A binder for this site on the Oceanisphaera cation transporter has to cover greasy side chains on a set of strands while accommodating the histidines among them and the acids and arginines around them. The binder here is a nanobody, numbered sequentially along its chain, as is the target. All structures and outcomes are computed predictions, not measurements.

Target sequence: MITLTRLLAETSKVDRLVIQSHDMCMYLVELTLAGKPEVLAGEDGRPRVFRSIEHIKEALAELEVAGAVLVQHSPYHEMIGLAEESVPPLELDIVWPARQLG

Starting nanobody: QVQLVESGGGSVQAGGSLRLSCAASGSISSNTLFGWYRQAPGKQRELVAAIAGDTNTVYADFVKGRFTISRDNAKNTVYLQMNSLKPEDTAVYYCKAILFSSRFLRYYTEYWGQGTQVTVSS

The predicted pose of the binder on its target:
């Protein structure tokens, strides 16, 4: 795991960003940094949760992101009340904004 | 193997307060995400609040500072303090736990509580 503070201090480029969305309302972040997978952590060293993709974009605005994917879990099951654990999550490429310095 | 038991629901007048508890038992890890959800009759279940770790919290927009999620690691219990309750807060409130793999967030197990009724009369 890597904290947001450490990530911003030590990194300028993310090779791959994966946003893990639960119920379309809770978002967690995985990053590939120089070929090494990491989970974005809070200051307590545990996975950080975000409320929206826009909050993630704001938090990572200073980084160059080469590619980003959204993985959506369980939004369909909750919407219609089906208990279909065999349904795979949706994976969507997402457009990531250009690096914002300063 | 995780079991979640909600308590603290009940009836209250508008403007009142309730404190919901979710007692978790079984194998809980530091990578566990807890959430409170609610479902009113005829509506979809919606997030109210979630907590990751000790202090990393998120809230739905409708909360507007009225509710606070917290956890007590010594008791393995998650709380939802609900203040300034409104009739539109009337719903069944559910606790959810998501246990992530220590290495990969895509591998996880979900657990739900049975729910506790909250009724806010005007």
């Amino acid at each position: 795991m890597i904290t947001l503070t450490r990530l911003l201090a030590e990194t300028s480029k993310v090779d791959r960003l994966v946003i893990q969305s639960h119920d379309m309302c809770m978002y967690l972040v995985e990053l590939t940094l120089a070929g090494k997978p990491e989970v974005l952590a809070g200051e307590d060293g545990r996975p950080r949760v975000f409320r929206s993709i826009e909050h993630i974009k704001e938090a990572l605005a200073e980084l160059e992101v080469a590619g980003a994917v959204l993985v959506q879990h369980s939004p369909y099951h909750e919407m219609i009340g089906l208990a279909e654990e065999s349904v795979p999550p949706l994976e969507l490429d997402i457009v990531w904004p250009a690096r914002q310095l300063g | 193997q995780v079991q979640l038991v909600e308590s603290g629901g009940g009836s209250v007048q508008a403007g009142g307060s309730l404190r919901l508890s979710c007692a978790a038992s079984g194998s809980i890890s530091s990578n566990t995400l807890f959430g409170w959800y609610r479902q009113a009759p005829g509506k979809q279940r919606e997030l109210v609040a979630a907590i990751a770790g000790d202090t990393n919290t998120v809230y739905a927009d409708f909360v507007k500072g009225r509710f606070t999620i917290s956890r007590d690691n010594a008791k393995n219990t998650v709380y939802l303090q609900m203040n300034s309750l409104k009739p539109e807060d009337t719903a069944v409130y559910y606790c959810k736990a998501i246990l992530f793999s220590s290495r990969f967030l895509r591998y996880y197990t979900e657990y739900w509580g049975q729910g506790t009724q909250v009724t806010v009369s005007s």

## Mutant 1: position 52

With A52→I in CDR2, predicted binding improves. Alanine touches only target V49, whereas isoleucine also reaches P47, probably covering more nonpolar surface. Binder N56 gains a hydrogen bond to the P47 backbone, although binder D54 loses its salt bridge to target R46 and binder A50 its contact with target M26. This becomes the running best.

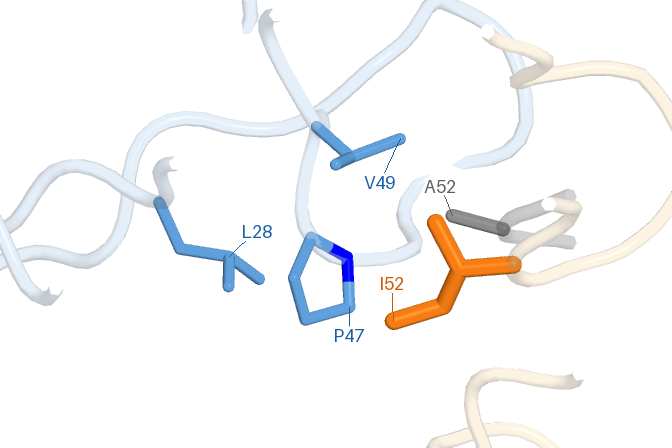
A52→I beside target L28, P47 and V49, with the old side chain gray, the new one orange and target residues blue. Each close-up shows one of several predicted models, with close polar atoms joined by dashes; some don't hold up in repeat predictions, and the text doesn't count them.

## Mutant 2: positions 54 and 105

D54→N with L105→E is predicted to be strongly affinity-reducing, and no reliable pose emerges. Binder D54 hydrogen-bonds through backbone to target D44, while CDR3's L105 lies against target L28, E30, V39 and P47. A glutamate would put charge on that largely nonpolar patch, next to another acid, though the mutations are not separated.

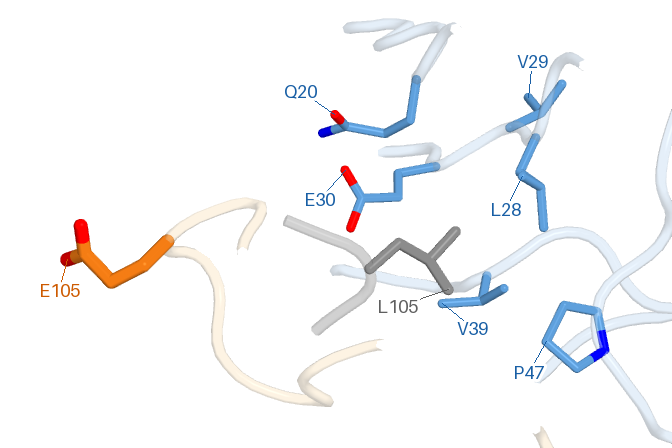
L105→E laid onto the earlier pose, with target L28, E30, V39 and P47.

## Mutant 3: positions 31 and 104

N31→V with F104→V is expected to weaken binding sharply. CDR1's N31 rests on target P47, and CDR3's F104 only grazes target E30. These modest contacts do not explain why the mutant finds no dependable placement.

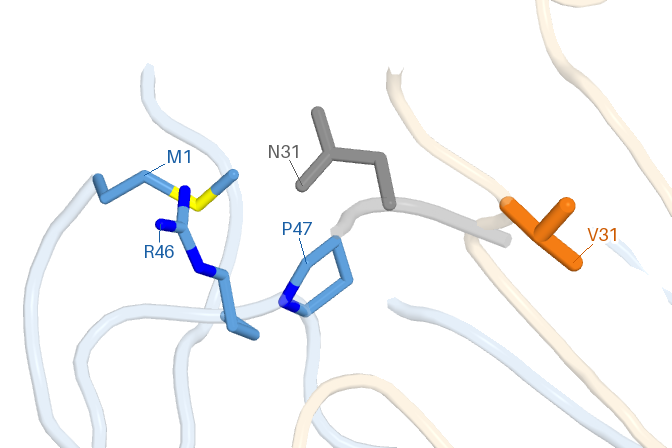
N31→V laid onto the earlier pose, near target M1, R46 and P47.

## Mutant 4: positions 56 and 104

Introducing N56→I and F104→R greatly lowers predicted affinity, leaving the pose uncertain. Binder N56 hydrogen-bonds to the backbone of target P47 and V49 and leans on R48. Isoleucine has no polar side-chain group for such bonds, a plausible cost, but the arginine may contribute too.

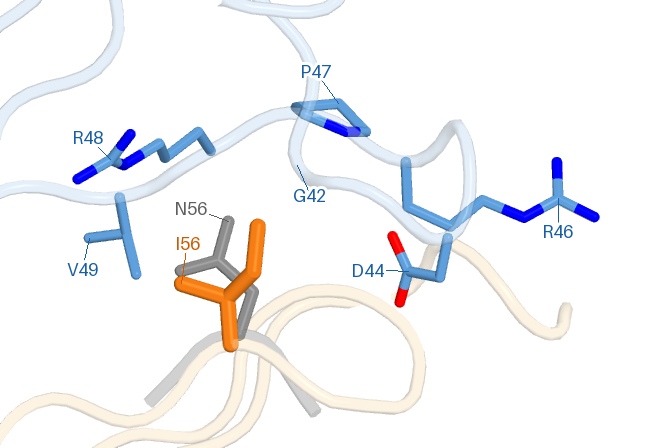
N56→I laid onto the earlier pose, with target P47, R48 and V49.

## Mutant 5: positions 103 and 104

Assuming the binder acquires R103→G and F104→K, the modelled complex is more stable. R103 has no lasting target contact, and the glycine just brushes target V39. Lysine, like phenylalanine, only skims target E30.

Elsewhere, binder R106 gains a salt bridge to target E91 and binder L33 meets target L28, while binder F100 leaves target H22. The benefit may therefore come from CDR3 settling differently. Both mutations enter the running best.

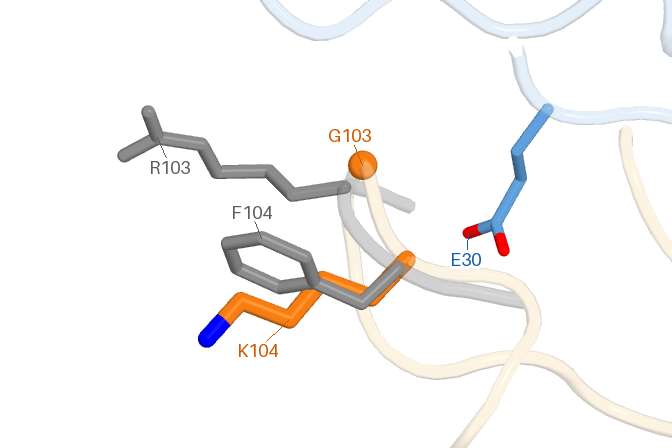
F104→K and R103→G, with target E30.

## Mutant 6: positions 50, 53, 59 and 105

With A50→M, G53→H, Y59→Q and L105→Y, predicted binding weakens drastically and no trustworthy pose remains. Binder A50 sits against target M26, G53 near target D44 and R46, and Y59 at the fringe of target R51. Three side chains grow, including the extensively engaged L105, so crowding is a possible cause.

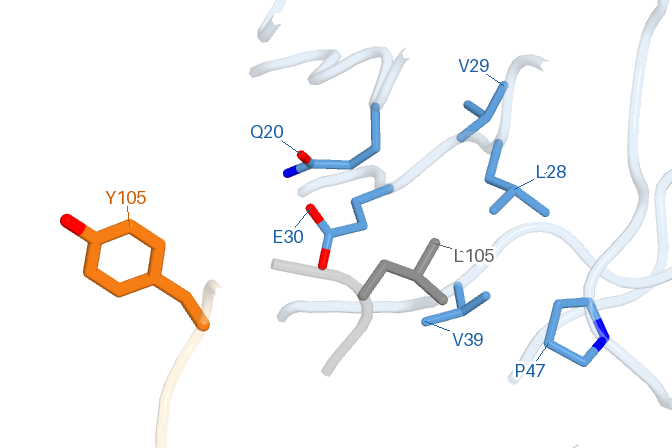
L105→Y laid onto the earlier pose, with target Q20, L28, E30, V39 and P47.

## Mutant 7: positions 30 and 58

S30→A with V58→G is predicted to be strongly affinity-reducing. Binder S30 hydrogen-bonds to target R46, and binder V58 covers target V49, F50 and R51. The mutant gives up both a hydroxyl and a nonpolar side chain, and either loss could explain its uncertain pose.

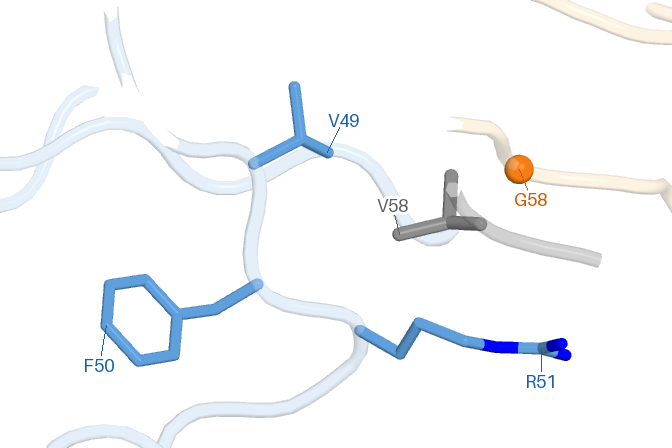
V58→G beside target V49, F50 and R51.

## Mutant 8: position 30

S30→D is expected to leave binding about as it is. Aspartate stays against target R46 and replaces serine's hydrogen bond with a salt bridge. At a loop where water probably competes, the two may be worth much the same. The running best keeps serine.

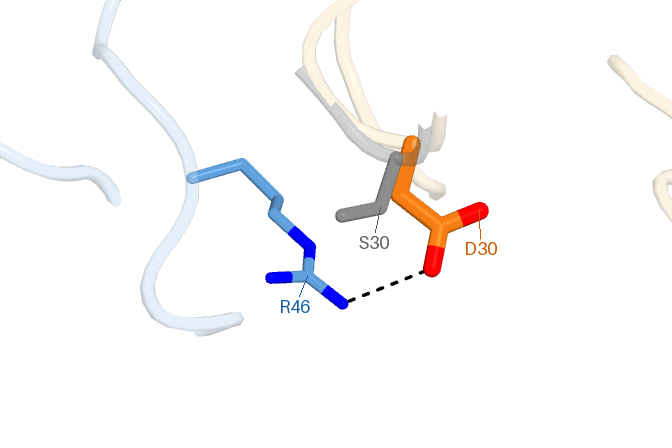
S30→D beside target R46.

## Mutant 9: positions 52, 54, 58 and 108

Introducing I52→V, D54→F, V58→A and Y108→L lowers predicted affinity steeply, with no credible pose. The mutations trim both binder side chains flanking target V49, put a greasy ring beside target D44, and remove the CDR3 tyrosine that contacts target H22 and H73. No single cause can be picked out.

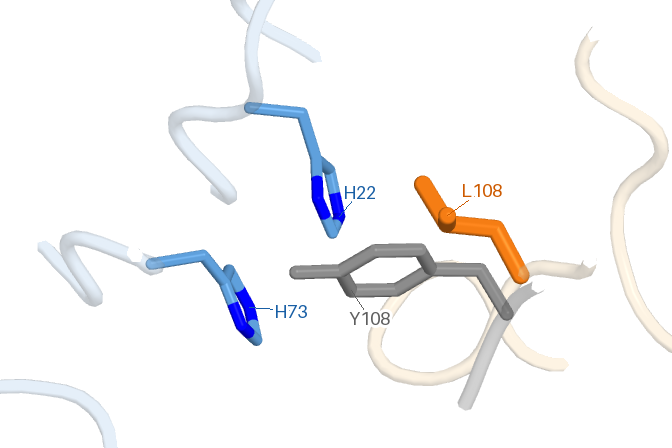
Y108→L beside target H22 and H73.

## Mutant 10: positions 58 and 106

Assuming the binder acquires V58→Q and R106→H, the modelled complex is far less stable and cannot be placed reliably. Glutamine brings a polar amide to target V49 and F50, while histidine is unlikely to sustain the salt bridge to target E91. Every replacement of binder V58 so far accompanies a large loss, though never alone.

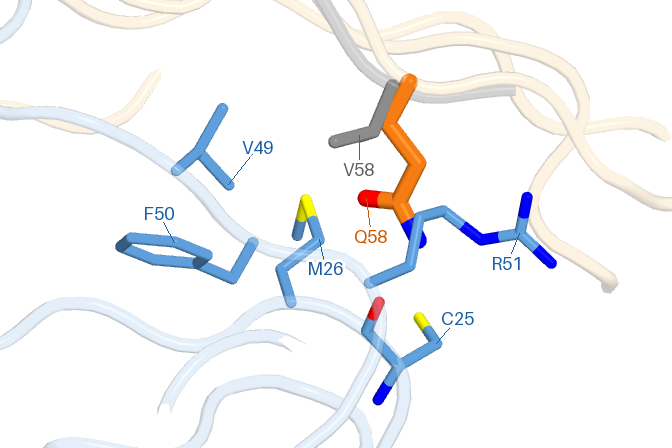
V58→Q laid onto the earlier pose, with target V49, F50 and R51.

## Mutant 11: positions 54 and 108

With D54→S and Y108→F, predicted binding holds steady. Serine keeps the backbone hydrogen bond to target D44 and removes a pairing of like charges. Phenylalanine still meets target H22 and H73 but loses the hydrogen bond to H73. The running best is unchanged.

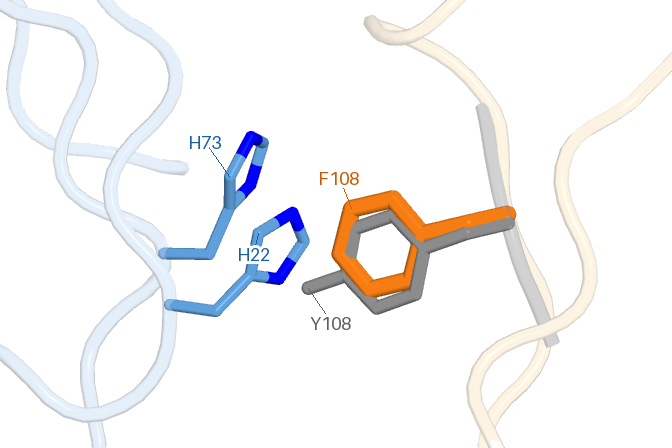
Y108→F with target H22 and H73.

## Mutant 12: position 108

Y108→F alone is predicted to be affinity-neutral. The ring keeps both target histidines, while the hydrogen bond to H73 disappears, as does the salt bridge from binder R106 to target E91. Neither appears essential, and comparison with mutant 11 suggests that D54→S also does little. The mutation is not adopted here.

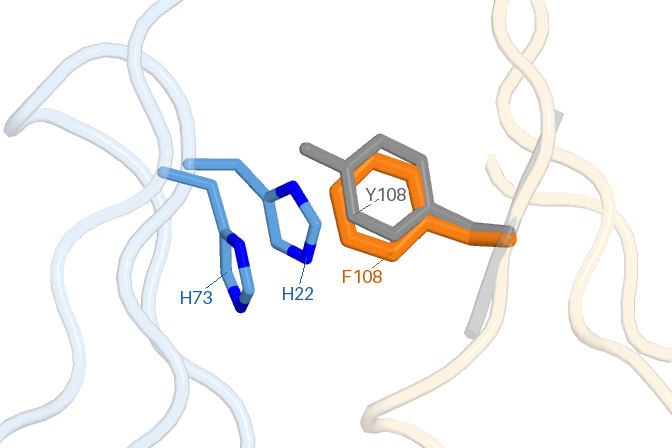
Y108→F next to target H22 and H73.

## Mutant 13: positions 105, 106, 108 and 110

L105→M, R106→N, Y108→W and E110→D together are expected to weaken binding severely, and the pose is unresolved. The CDR3 side chains facing target L28 and the two histidines change shape, the charge pairing with target E91 goes, and an acid remains where E110 lies near target D23 and E78. Poor fit is plausible, but cannot be assigned to one mutation.

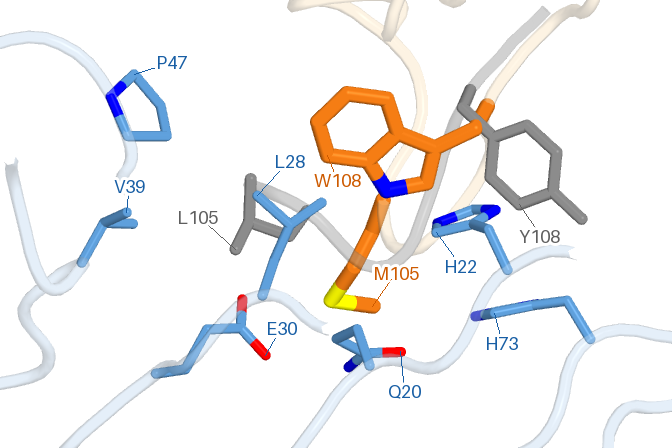
Y108→W and L105→M laid onto the earlier pose, with target H22, L28, V39 and H73.

## Mutant 14: positions 30, 31, 53 and 59

Introducing S30→Y, N31→R, G53→Y and Y59→V greatly lowers predicted affinity. Three bulky side chains replace small binder residues along the target loop bearing D44, R46 and P47, and one brings positive charge near R46. Crowding or repulsion could be responsible, but there is no firm pose to check.

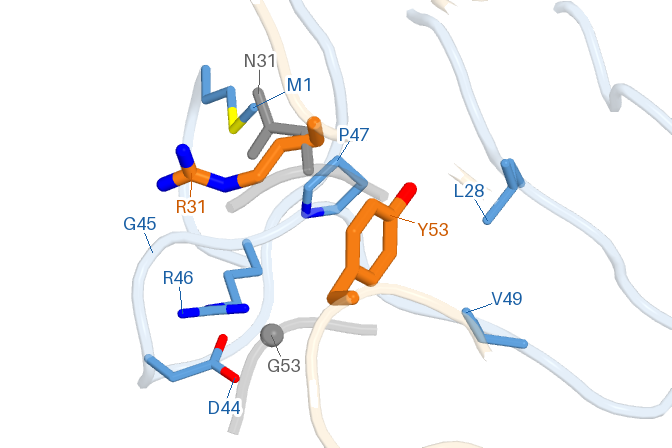
G53→Y and N31→R near target D44, R46 and P47.

## Mutant 15: positions 59 and 108

Assuming the binder acquires Y59→S and Y108→L, the modelled complex is much less stable, without a convincing pose. Binder Y59 has only marginal contact with target R51, whereas Y108 engages target H22 and H73. Losing the latter ring seems the likelier cause, though Y59 could support the nanobody's own structure.

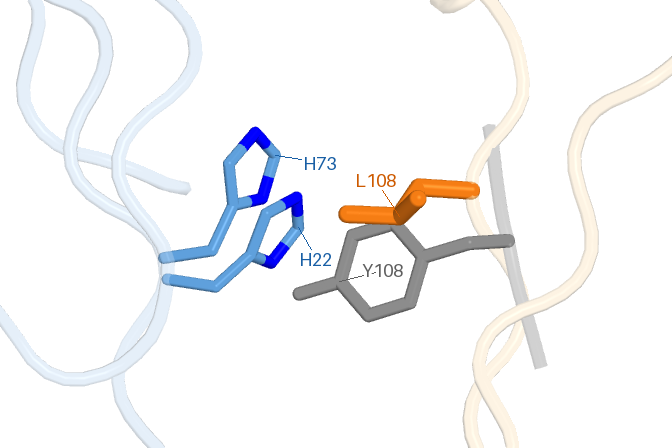
Y108→L next to target H22 and H73.

## Mutant 16: positions 28, 54, 57 and 108

With I28→V, D54→S, T57→Y and Y108→F, predicted binding improves. Binder S54 and F108 behave as in mutant 11. Position 28 in CDR1 has no stable target contact either way, and Y57 lightly touches target V49, where threonine had no regular partner. Binder N56 gains a hydrogen bond to the backbone of target R46, while binder L33 loses target L28.

Since the mutations at 54 and 108 were neutral together, the gain probably involves 28, 57 or both, perhaps through loop positioning. All four enter the running best.

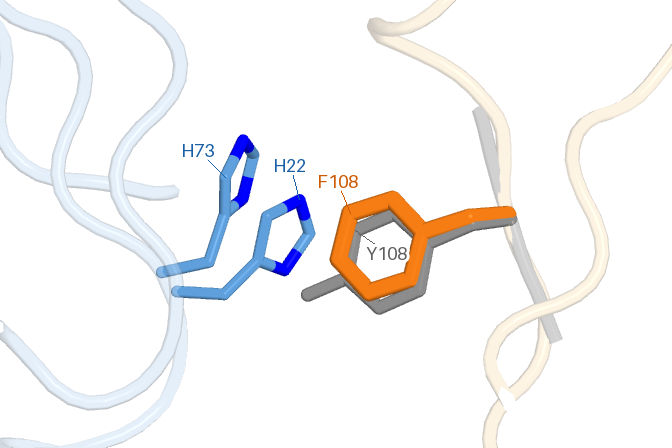
Y108→F alongside target H22 and H73.

## Mutant 17: positions 52 and 56

I52→M with N56→W is predicted to be strongly affinity-reducing, and the pose shifts. Methionine keeps target V49 but loses P47. Tryptophan contacts target M26 and V49 and hydrogen-bonds to the V49 backbone, abandoning asparagine's bonds to target D44 and the R46 and P47 backbone. Binder V58 also leaves V49. New contacts, including a salt bridge from binder K96 to target E78, apparently do not compensate.

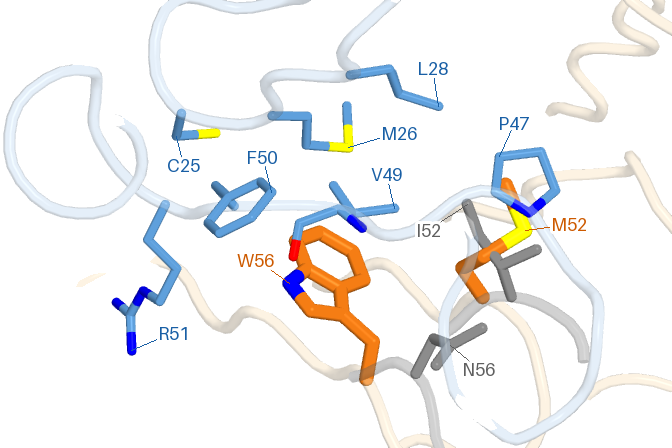
N56→W and I52→M, with target M26, P47 and V49.

## Mutant 18: position 108

F108→L is expected to weaken binding sharply, and no dependable pose survives. This mutation stands alone, so the loss belongs to position 108. Leucine is nonpolar too, which suggests that target H22 and H73 need the flat face or reach of a ring. That also fits mutants 9 and 15.

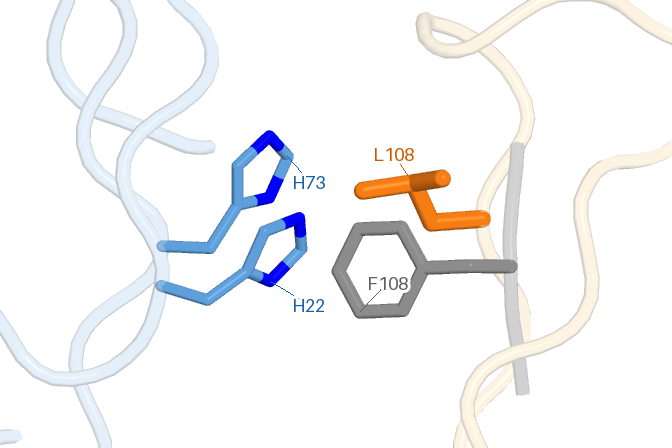
F108→L beside target H22 and H73.

## The resulting design

The overall best is mutant 16, carrying I28→V, A52→I, D54→S, T57→Y, R103→G, F104→K and Y108→F. It is predicted to bind far better than the starting nanobody, although its modelled interface is only moderately certain.

Final nanobody: QVQLVESGGGSVQAGGSLRLSCAASGSVSSNTLFGWYRQAPGKQRELVAAIIGSTNYVYADFVKGRFTISRDNAKNTVYLQMNSLKPEDTAVYYCKAILFSSGKLRYFTEYWGQGTQVTVSS

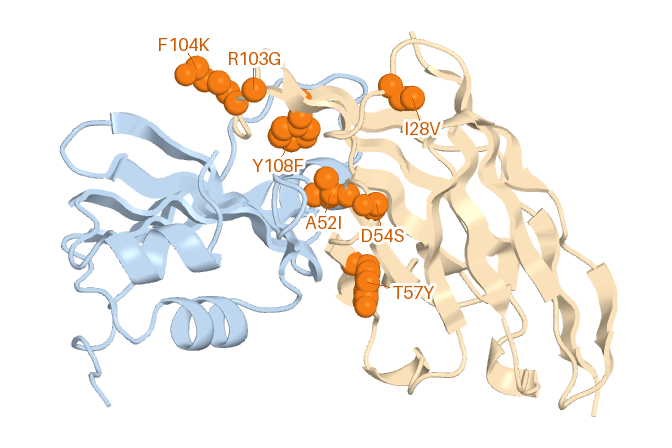
The whole final complex, with the target pale blue, the binder pale orange and side chains that differ from the start as orange spheres.

## What the target wants

The predictions favor isoleucine at binder position 52, against target P47 and V49, and phenylalanine or tyrosine at 108, against target H22 and H73. Single mutations support both preferences. With less direct evidence, they favor V58 over target V49 and F50, L105 over target L28, V39 and P47, and N56 for hydrogen bonds to the loop around target R46. Binder Y37 and K96 pair with target D23 in the final model but remain untested.

Serine and aspartate both suit binder positions 30 and 54, and neither adding a salt bridge nor removing a like charge brings a clear predicted gain. G103 with K104, and V28 with Y57, are worth keeping as pairs despite their slight or absent contacts. The clearest thing to avoid is leucine at 108. Replacing N56, V58 or L105, or adding bulk at 53, also accompanies large predicted losses, though always alongside other mutations.